# Fitting a nanobody to an ABM domain

A site built from both strands and helices poses two chemical problems. An exposed strand offers backbone groups that need well-aligned hydrogen-bond partners, while the nonpolar side chains between strand and helix need a complementary shape to cover them. Charged residues nearby complicate both tasks. The target here was such a site on an ABM domain-containing protein from a Gammaproteobacteria bacterium. All structures and outcomes below were computed, and none was measured.

Target sequence: MIIVNAKLETNSSNISKIKSEVELIEKETLLEEGCQDYAFSVELNNPNVIRITEKWDNQKALEAHFTTPHMIRFQSVLSDNPVDKITAFFYEAKEVSPQGLDMEAFE

Starting nanobody: QVQLVESGGGLVQPRGSLRLSCAASGFTGSPLRTSWYRQAPGKEREMVSTISWDGKTTNYSDSVKGRFTISRDNAKNTVYLHMNSLKPEDTAVYYCNAIFPFLRPWGQGTQVTVSS

The two are predicted to dock like this:
């Protein structure tokens, strides 16, 4: 399973220009084979920072995503409307339940 | 914004070696994949080698397999192409390309010339 944590640092003018394209890429990406989660969010305490969380079955599914028409379109939107900074990290991950924890103790 | 800069090209004799570098700036983290391409005069751009974000998956075209090695240094945000046993047929402009979330930048290229 691949997890992507990304961050776009930008401004309110840029966010206004790209918002409809964010809606489109979210809807189209969630229909892709192997996409488990895909969402853009703003930080509550810094609304000029966009966080992107993605969950993919495997690296092959994530790689196919970068060749889709909607991803290529969104890349063009950001080229025309650049953000100040992009941060992104990829994780190969396995969903786990912590061993030896009494989950009732966290109630 | 995000930029890729190639370096390390030059003139080299046949059977010589070069190391190309692709340094990324304006981005924090690793690209999903970084690739080297080359284009000789009058020819189409062709893939040479690719490396995954964690460095564990590498691919080579048949024309360079066994002679070229791709590697990455995450601390320097740099991908290398180690070219050994160079031939006149390897003469080309070498470009790096990277797949980031939302961006697929190309470098400007670095010339490699293997004298005949």
């Amino acid at each position: 399973m691949i997890i992507v944590n990304a961050k776009l640092e930008t401004n309110s003018s840029n966010i206004s220009k790209i918002k409809s394209e964010v809606e489109l890429i979210e809807k189209e990406t969630l229909l892709e084979e192997g996409c488990q989660d895909y969402a853009f969010s703003v930080e509550l305490n810094n609304p000029n920072v966009i966080r992107i969380t993605e969950k993919w079955d495997n690296q092959k599914a994530l790689e196919a995503h970068f060749t889709t028409p909607h991803m290529i379109r969104f890349q063009s939107v950001l080229s025309d409307n650049p953000v100040d900074k992009i941060t992104a990290f990829f994780y190969e991950a396995k969903e786990v339940s912590p061993q030896g924890l009494d989950m009732e103790a966290f109630e | 914004q995000v930029q890729l800069v190639e370096s390390g090209g030059g003139l080299v004799q046949p059977r010589g070696s070069l190391r190309l570098s692709c340094a990324a700036s304006g981005f924090t983290g690793s690209p999903l994949r970084t690739s080297w391409y080359r284009q000789a005069p009058g020819k189409e751009r062709e893939m040479v080698s690719t490396i995954s974000w964690d460095g564990k998956t590498t691919n080579y075209s048949d024309s360079v397999k066994g002679r070229f090695t791709i590697s990455r240094d995450n601390a320097k945000n740099t991908v290398y192409l180690h070219m050994n046993s160079l031939k006149p047929e390897d003469t080309a402009v070498y470009y790096c390309n990277a797949i980031f979330p939302f961006l697929r930048p190309w470098g400007q290229g670095t010339q490699v010339t293997v004298s005949s």

Numbering runs sequentially along each chain, without an antibody scheme. In the starting model, the binder's CDR1 loop paired with the target strand around I86 and A88, CDR2 lay by target F90, and CDR3 reached in among strand and helix side chains. Every change was made to the binder, on the running best.

## Trial 1: F102->N/R104->I

F102->N/R104->I was predicted to be unfavorable for binding. In CDR3, F102 had occupied a hydrophobic pocket formed by target L8, F40, I52, M71, F74 and L78, while R104 had hydrogen-bonded to the backbone of target F66. The variant had no reliable pose. Burying a polar amide was plausibly costly, though the two changes were not separated. The starting design stayed.

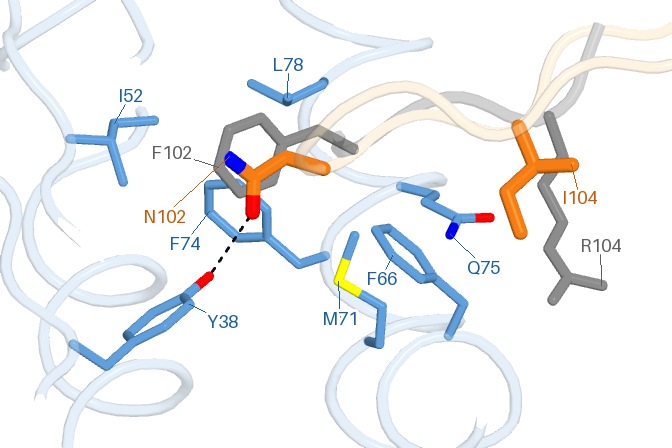
F102->N/R104->I near target F66, M71 and F74, with old side chains gray, new ones orange and target residues blue. These views use one predicted model apiece and draw its polar contacts as dashes; some don't hold up in repeat predictions, and the text doesn't count them.

## Trial 2: T28->L/G29->Y

The predicted verdict on T28->L/G29->Y was strongly detrimental. In CDR1, T28 had made backbone hydrogen bonds with target I86 and A88, and G29 had grazed target A88 and F89. No dependable pose emerged. Glycine may have allowed a close approach or a backbone bend that tyrosine could not. The pair was dropped.

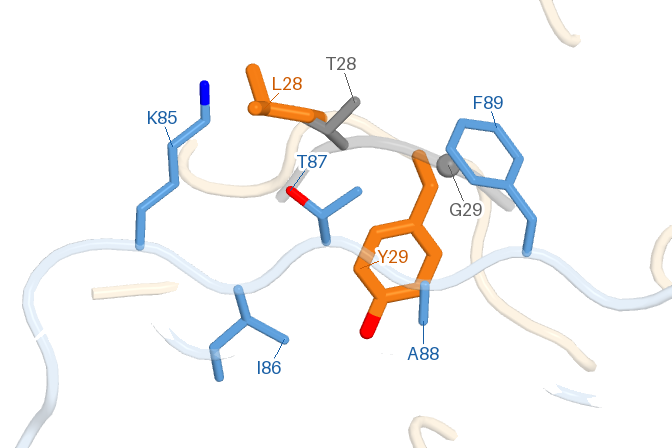
T28->L/G29->Y laid onto the earlier design's pose, beside target I86, A88 and F89.

## Trial 3: L32->F/S52->T

After L32->F/S52->T, the binder showed a large gain in predicted affinity. F32 in CDR1 kept leucine's contacts with target L62, E63, F66 and F90 and added Q59. T52 in CDR2, like serine, only brushed Q59. Binder W53 left target Y91, gaining contacts with I2 and Q59 and a hydrogen bond to the F90 backbone. A broader ring probably suited this partly aromatic patch, although neither change was tested alone. Both were carried forward.

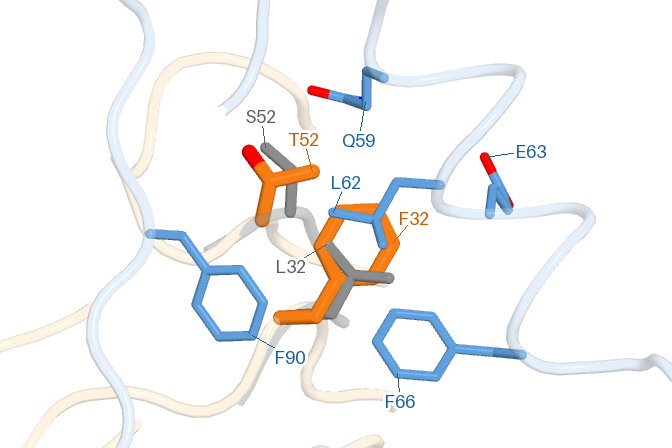
L32->F/S52->T beside target Q59, L62, F66 and F90.

## Trial 4: G29->K/F102->M

Put briefly, the prediction for G29->K/F102->M was much worse. G29 had sat lightly against the target strand and F102 in the pocket, but the variant could not be placed with confidence. Since methionine preserved hydrophobic character, suspicion fell more on the second loss of G29, without proof. The running best stood.

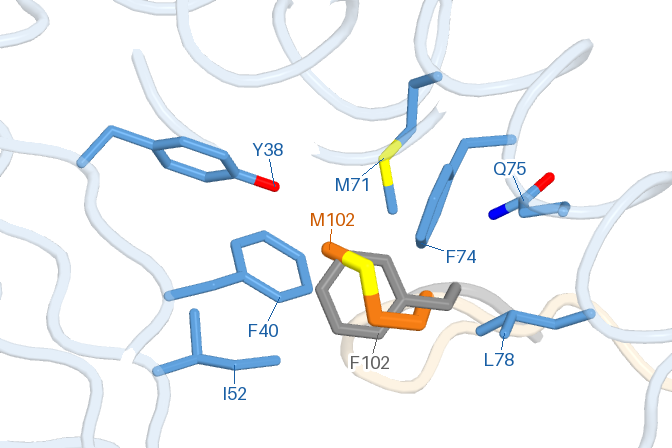
F102->M among target F40, I52, M71, F74 and L78.

## Trial 5: R33->H/L103->S

Swapped into the running best, R33->H/L103->S impaired predicted binding. Histidine in CDR1 still touched target E63 but lacked arginine's salt bridge, as expected of a shorter, mostly neutral side chain. In CDR3, serine gave up leucine's packing against target I86 and only skimmed Q75. Either loss could have mattered, and neither change was kept.

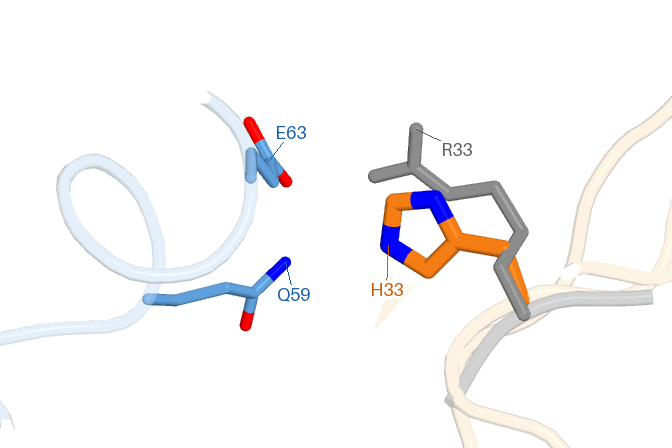
R33->H beside target Q59 and E63.

## Trial 6: T28->S/S30->K

T28->S/S30->K came out as unfavorable in the model. S28 preserved the backbone bonds to target I86 and A88 but lost threonine's contact with F89. K30 lacked the backbone bond that S30 had made to target A88. The long side chain may have disturbed the strand pairing. The variant was set aside.

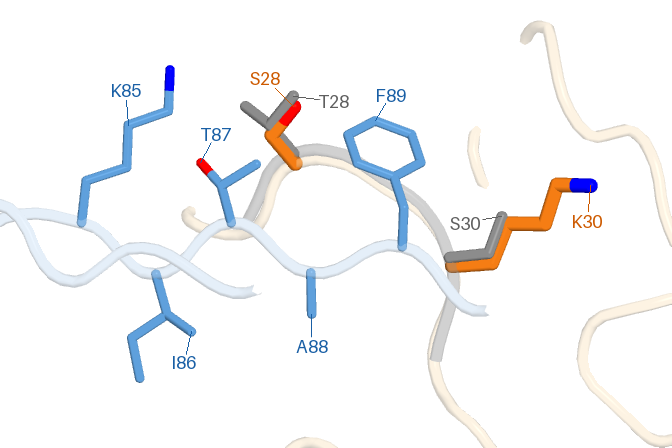
T28->S/S30->K along the target strand from K85 to F89.

## Trial 7: T28->E/F102->V

For T28->E/F102->V, the computed verdict was beneficial. E28 kept the backbone pairing, lost contact with target F89 and formed a salt bridge with K85. The pairing also lengthened, as binder Q1 and G26 bonded to the backbone of target D84 and I86. V102 touched only target L8, F74 and L78, giving up F40, I52 and M71. Gains along the strand may have outweighed the shallower pocket filling. This became the running best.

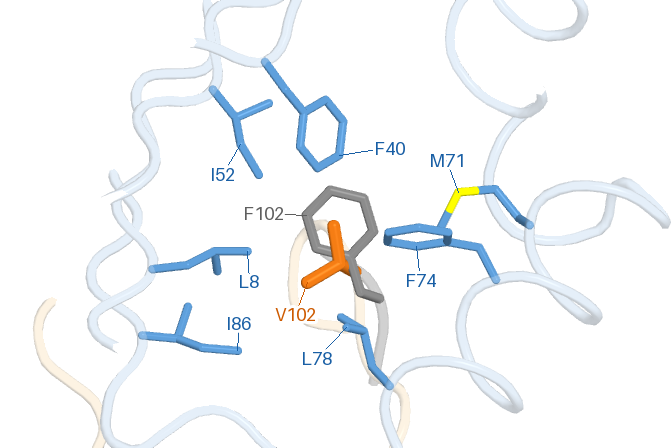
F102->V among target L8, F40, I52, F74 and L78.

## Trial 8: W53->T/F100->W

With W53->T/F100->W, predicted affinity fell below the running best. In CDR2, W53 had covered target I2 and F90, whereas threonine scarcely reached F90. In CDR3, F100 had grazed target F66, and tryptophan instead rested on A88. That small contact apparently did not repay the loss of a broad ring at position 53. Both were discarded.

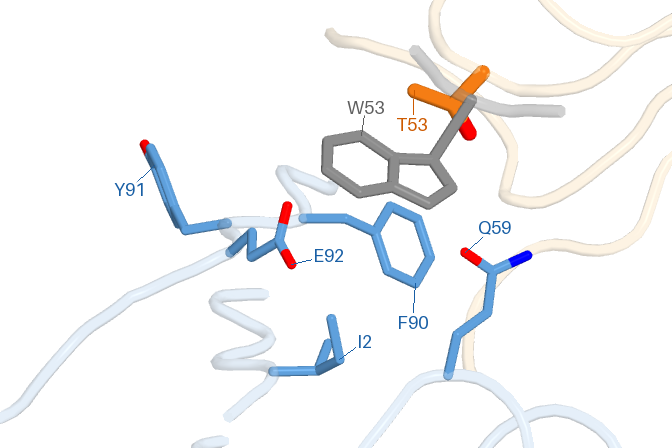
W53->T near target I2, Q59 and F90.

## Trial 9: E28->D/S30->G

In a word, the prediction for E28->D/S30->G was neutral. Aspartate retained the salt bridge to target K85 and the backbone bonds, and glycine retained the backbone bond to target A88. Binder G26 lost its bond to target I86, while V102 gained contact with M71. Either acid seemed adequate, and the serine hydroxyl dispensable. The running best was unchanged.

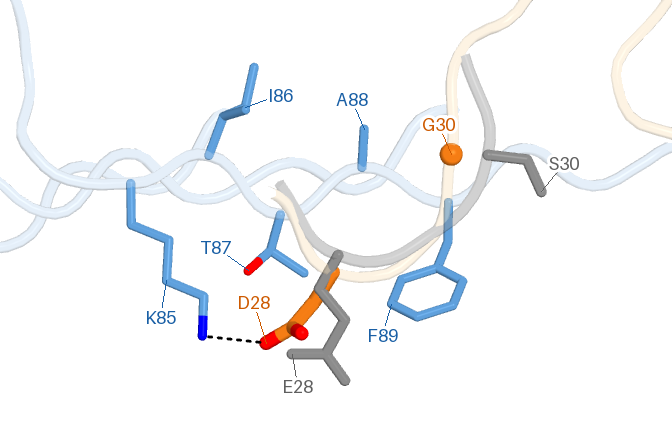
E28->D/S30->G beside target K85, I86 and A88.

## Trial 10: F32->L/R33->N

Introduced into the running best, F32->L/R33->N severely impaired modelled binding. Leucine touched only target F90, losing Q59, L62, E63 and F66, and asparagine could not replace the salt bridge to E63. Binder W53 also slipped off target F90. Leucine had reached most of this patch when arginine was its neighbor, suggesting that the two positions held the helix cooperatively. The pair was rejected.

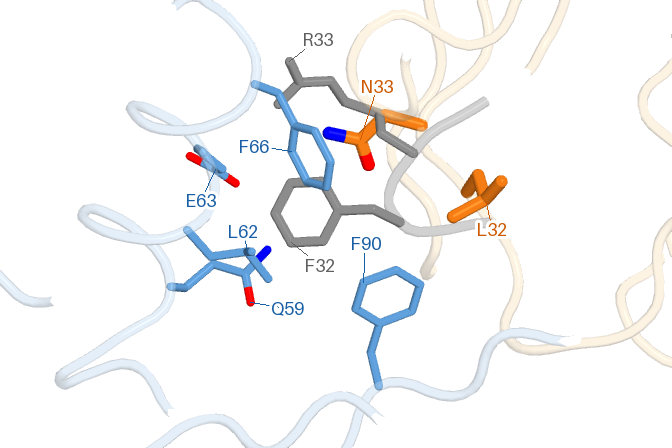
F32->L/R33->N facing target L62, E63, F66 and F90.

## Trial 11: S30->T/F100->Y

S30->T/F100->Y had no appreciable predicted effect. T30 maintained the backbone bond to target A88, and Y100, like phenylalanine, made only glancing contact. Serine, glycine and threonine had now all supported that bond, suggesting room for a small residue at position 30. The running best was retained.

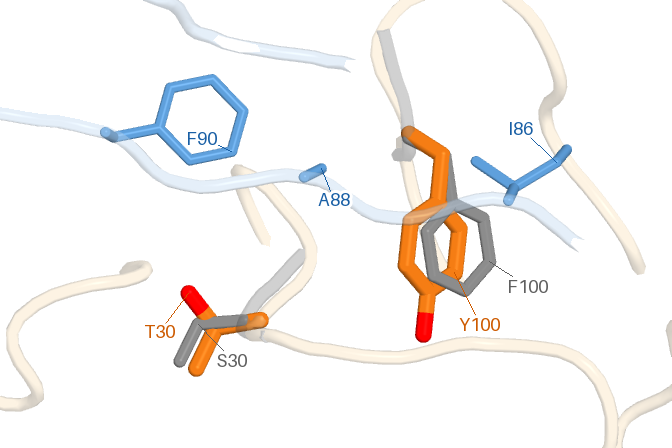
S30->T/F100->Y near target I86, A88 and F90.

## Trial 12: V102->L/R104->V

The model judged V102->L/R104->V detrimental. Leucine extended valine's pocket contacts to target F40, I52 and M71, and V104 settled against target Q75, which arginine had only brushed. These added contacts did not explain the decline, a reminder that touching more surface need not help. Neither change advanced.

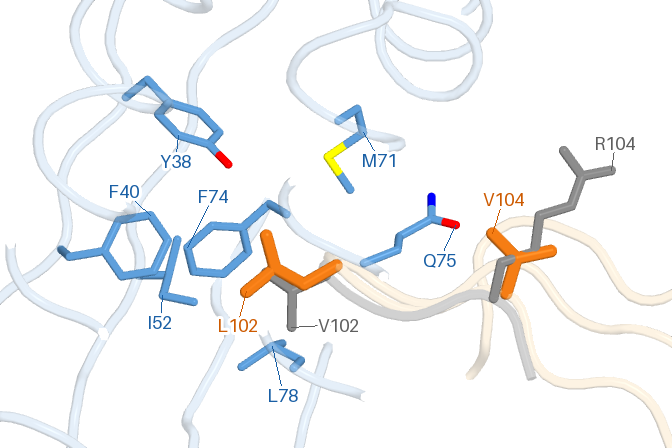
V102->L/R104->V among target F40, I52, M71 and Q75.

## Trial 13: G26->Y/V102->F

G26->Y/V102->F left predicted affinity level with the running best. Y26 in CDR1 kept the backbone bond to target I86, and F102 again reached target F40, I52 and M71. Unless the changes offset each other, deeper filling offered little, which also pointed toward E28 as the source of the gain in trial 7. G26 and V102 stayed.

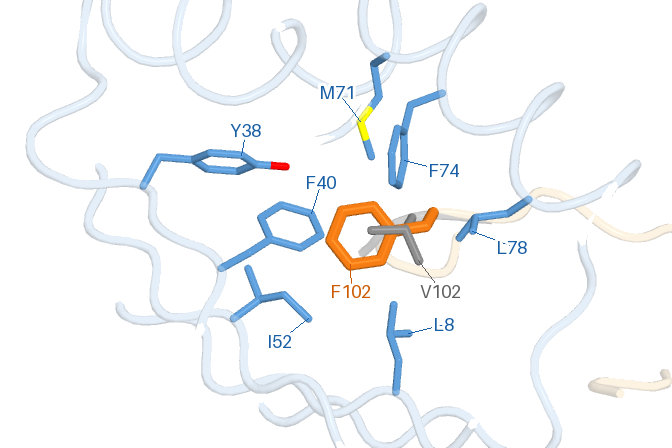
V102->F among target L8, F40, I52, M71 and F74.

## Trial 14: G26->I/G29->E

The forecast for G26->I/G29->E was, in short, far worse. G26 had bonded to the backbone of target I86 and G29 had lain by A88 and F89, but the variant yielded no trustworthy pose. Aromatic, basic and acidic replacements of G29 had now all coincided with this result. A need for glycine was the simplest inference, although each came with a second change. The pair was abandoned.

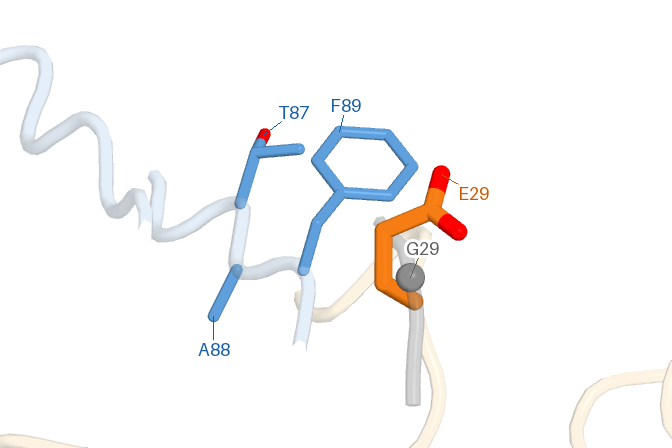
G29->E beside target T87, A88 and F89.

## Trial 15: D54->N/T57->D

Added to the running best, D54->N/T57->D boosted predicted binding. Neither of the old CDR2 residues had held a steady contact. N54 now hydrogen-bonded to target E92, and D57 to target Q59. In the starting model, binder D54 had lain close to the like-charged E92, so the amide plausibly replaced repulsion with a hydrogen-bond donor. The individual shares were unknown, and both changes were carried forward.

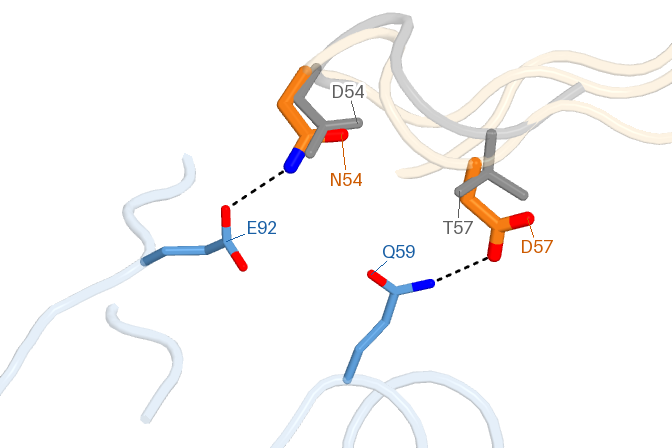
D54->N/T57->D beside target Q59 and E92.

## Trial 16: I99->E/P101->V

The modelled effect of I99->E/P101->V was unfavorable. In CDR3, E99 still lay against target F66 but put a charge where isoleucine had offered a nonpolar surface. V101 kept proline's contacts with target A6 and A88 while losing F90, and may also have loosened the loop. The running best held.

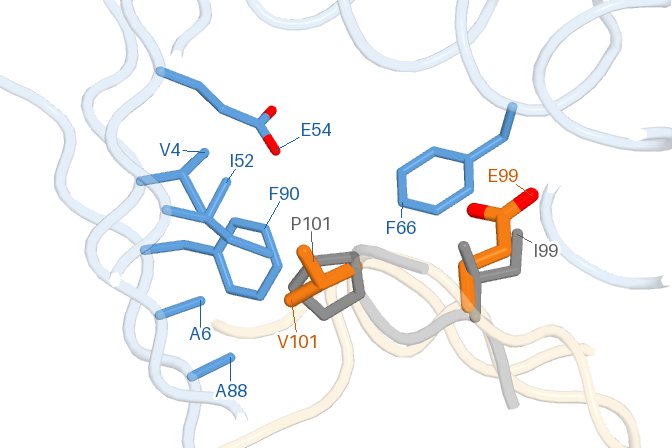
I99->E/P101->V near target A6, F66, A88 and F90.

## Trial 17: G55->S/R104->I

The predicted verdict on G55->S/R104->I was inconsequential. Position 55 in CDR2 had no steady contact either way. I104 lay against target Q75 and hydrogen-bonded to it through its own backbone, where arginine had made only light contact. This tolerance suggested that N102 had been the larger problem in trial 1, though the background differed. The changes were not adopted.

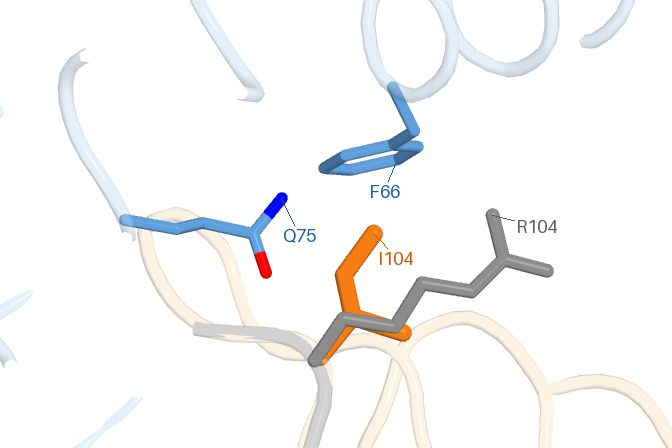
R104->I beside target F66 and Q75.

## Trial 18: P101->R/R104->D

After P101->R/R104->D, the binder showed a large loss in predicted affinity. R101 formed a salt bridge with target E54 and hydrogen bonds to Y38 and H65, but left A88 and F90. D104 merely grazed target Q75. Binder V102 lost target L8, and L103 lost target L78. The new polar bonds probably could not pay for burying a charge and disturbing the hydrophobic packing. The variant was dropped.

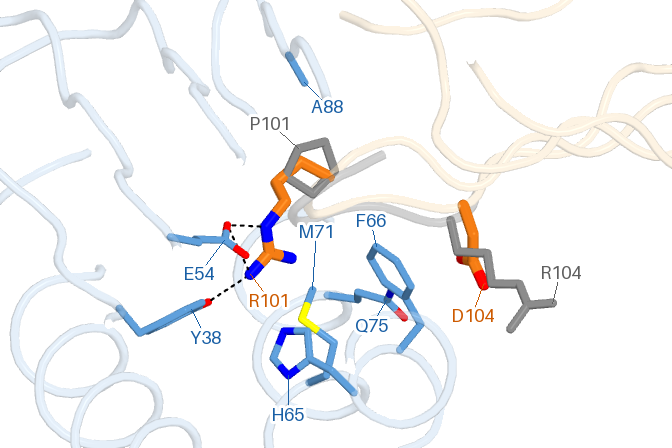
P101->R/R104->D near target Y38, E54, H65 and Q75.

## The resulting design

The best design overall came from trial 15 and carried T28->E/L32->F/S52->T/D54->N/T57->D/F102->V. It was predicted to bind far better than the start, with a confidently modelled interface.

Final nanobody: QVQLVESGGGLVQPRGSLRLSCAASGFEGSPFRTSWYRQAPGKEREMVSTITWNGKDTNYSDSVKGRFTISRDNAKNTVYLHMNSLKPEDTAVYYCNAIFPVLRPWGQGTQVTVSS

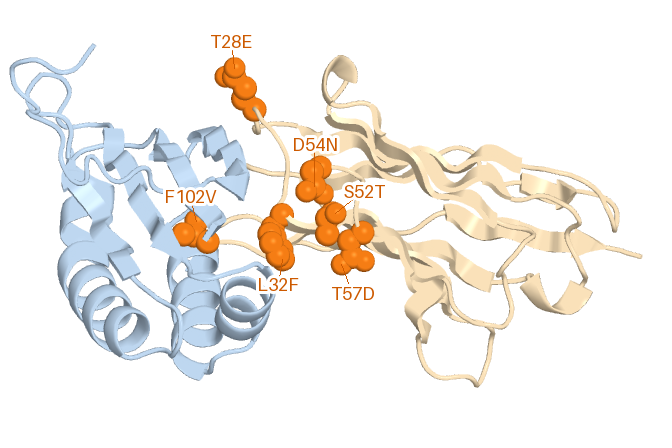
The whole final complex, with the target pale blue, the binder pale orange and side chains that differ from the start as orange spheres.

## What this target wants from a binder

Along the strand, the predictions favored backbone pairing of binder positions 26, 28 and 30 with target I86 and A88, supported by an acid at 28 facing target K85, glycine at 29 and a small residue at 30.

Across the helix and the adjoining strand, they favored binder F32 against target L62, F66 and F90, R33 paired with target E63, and the broad ring of W53 over target I2 and F90. At the polar rim, binder N54 and K56 met target E92, and D57 met target Q59.

In CDR3, they favored nonpolar I99, P101 and L103, with valine or phenylalanine at 102. Binder positions 55, 100 and 104 appeared less demanding.

The predictions argued against replacing G29, shrinking F32 or W53, losing the charge at 33, and placing polar or charged side chains at 99 or 101 to 103. Because the changes came in pairs, each of these preferences remains an inference.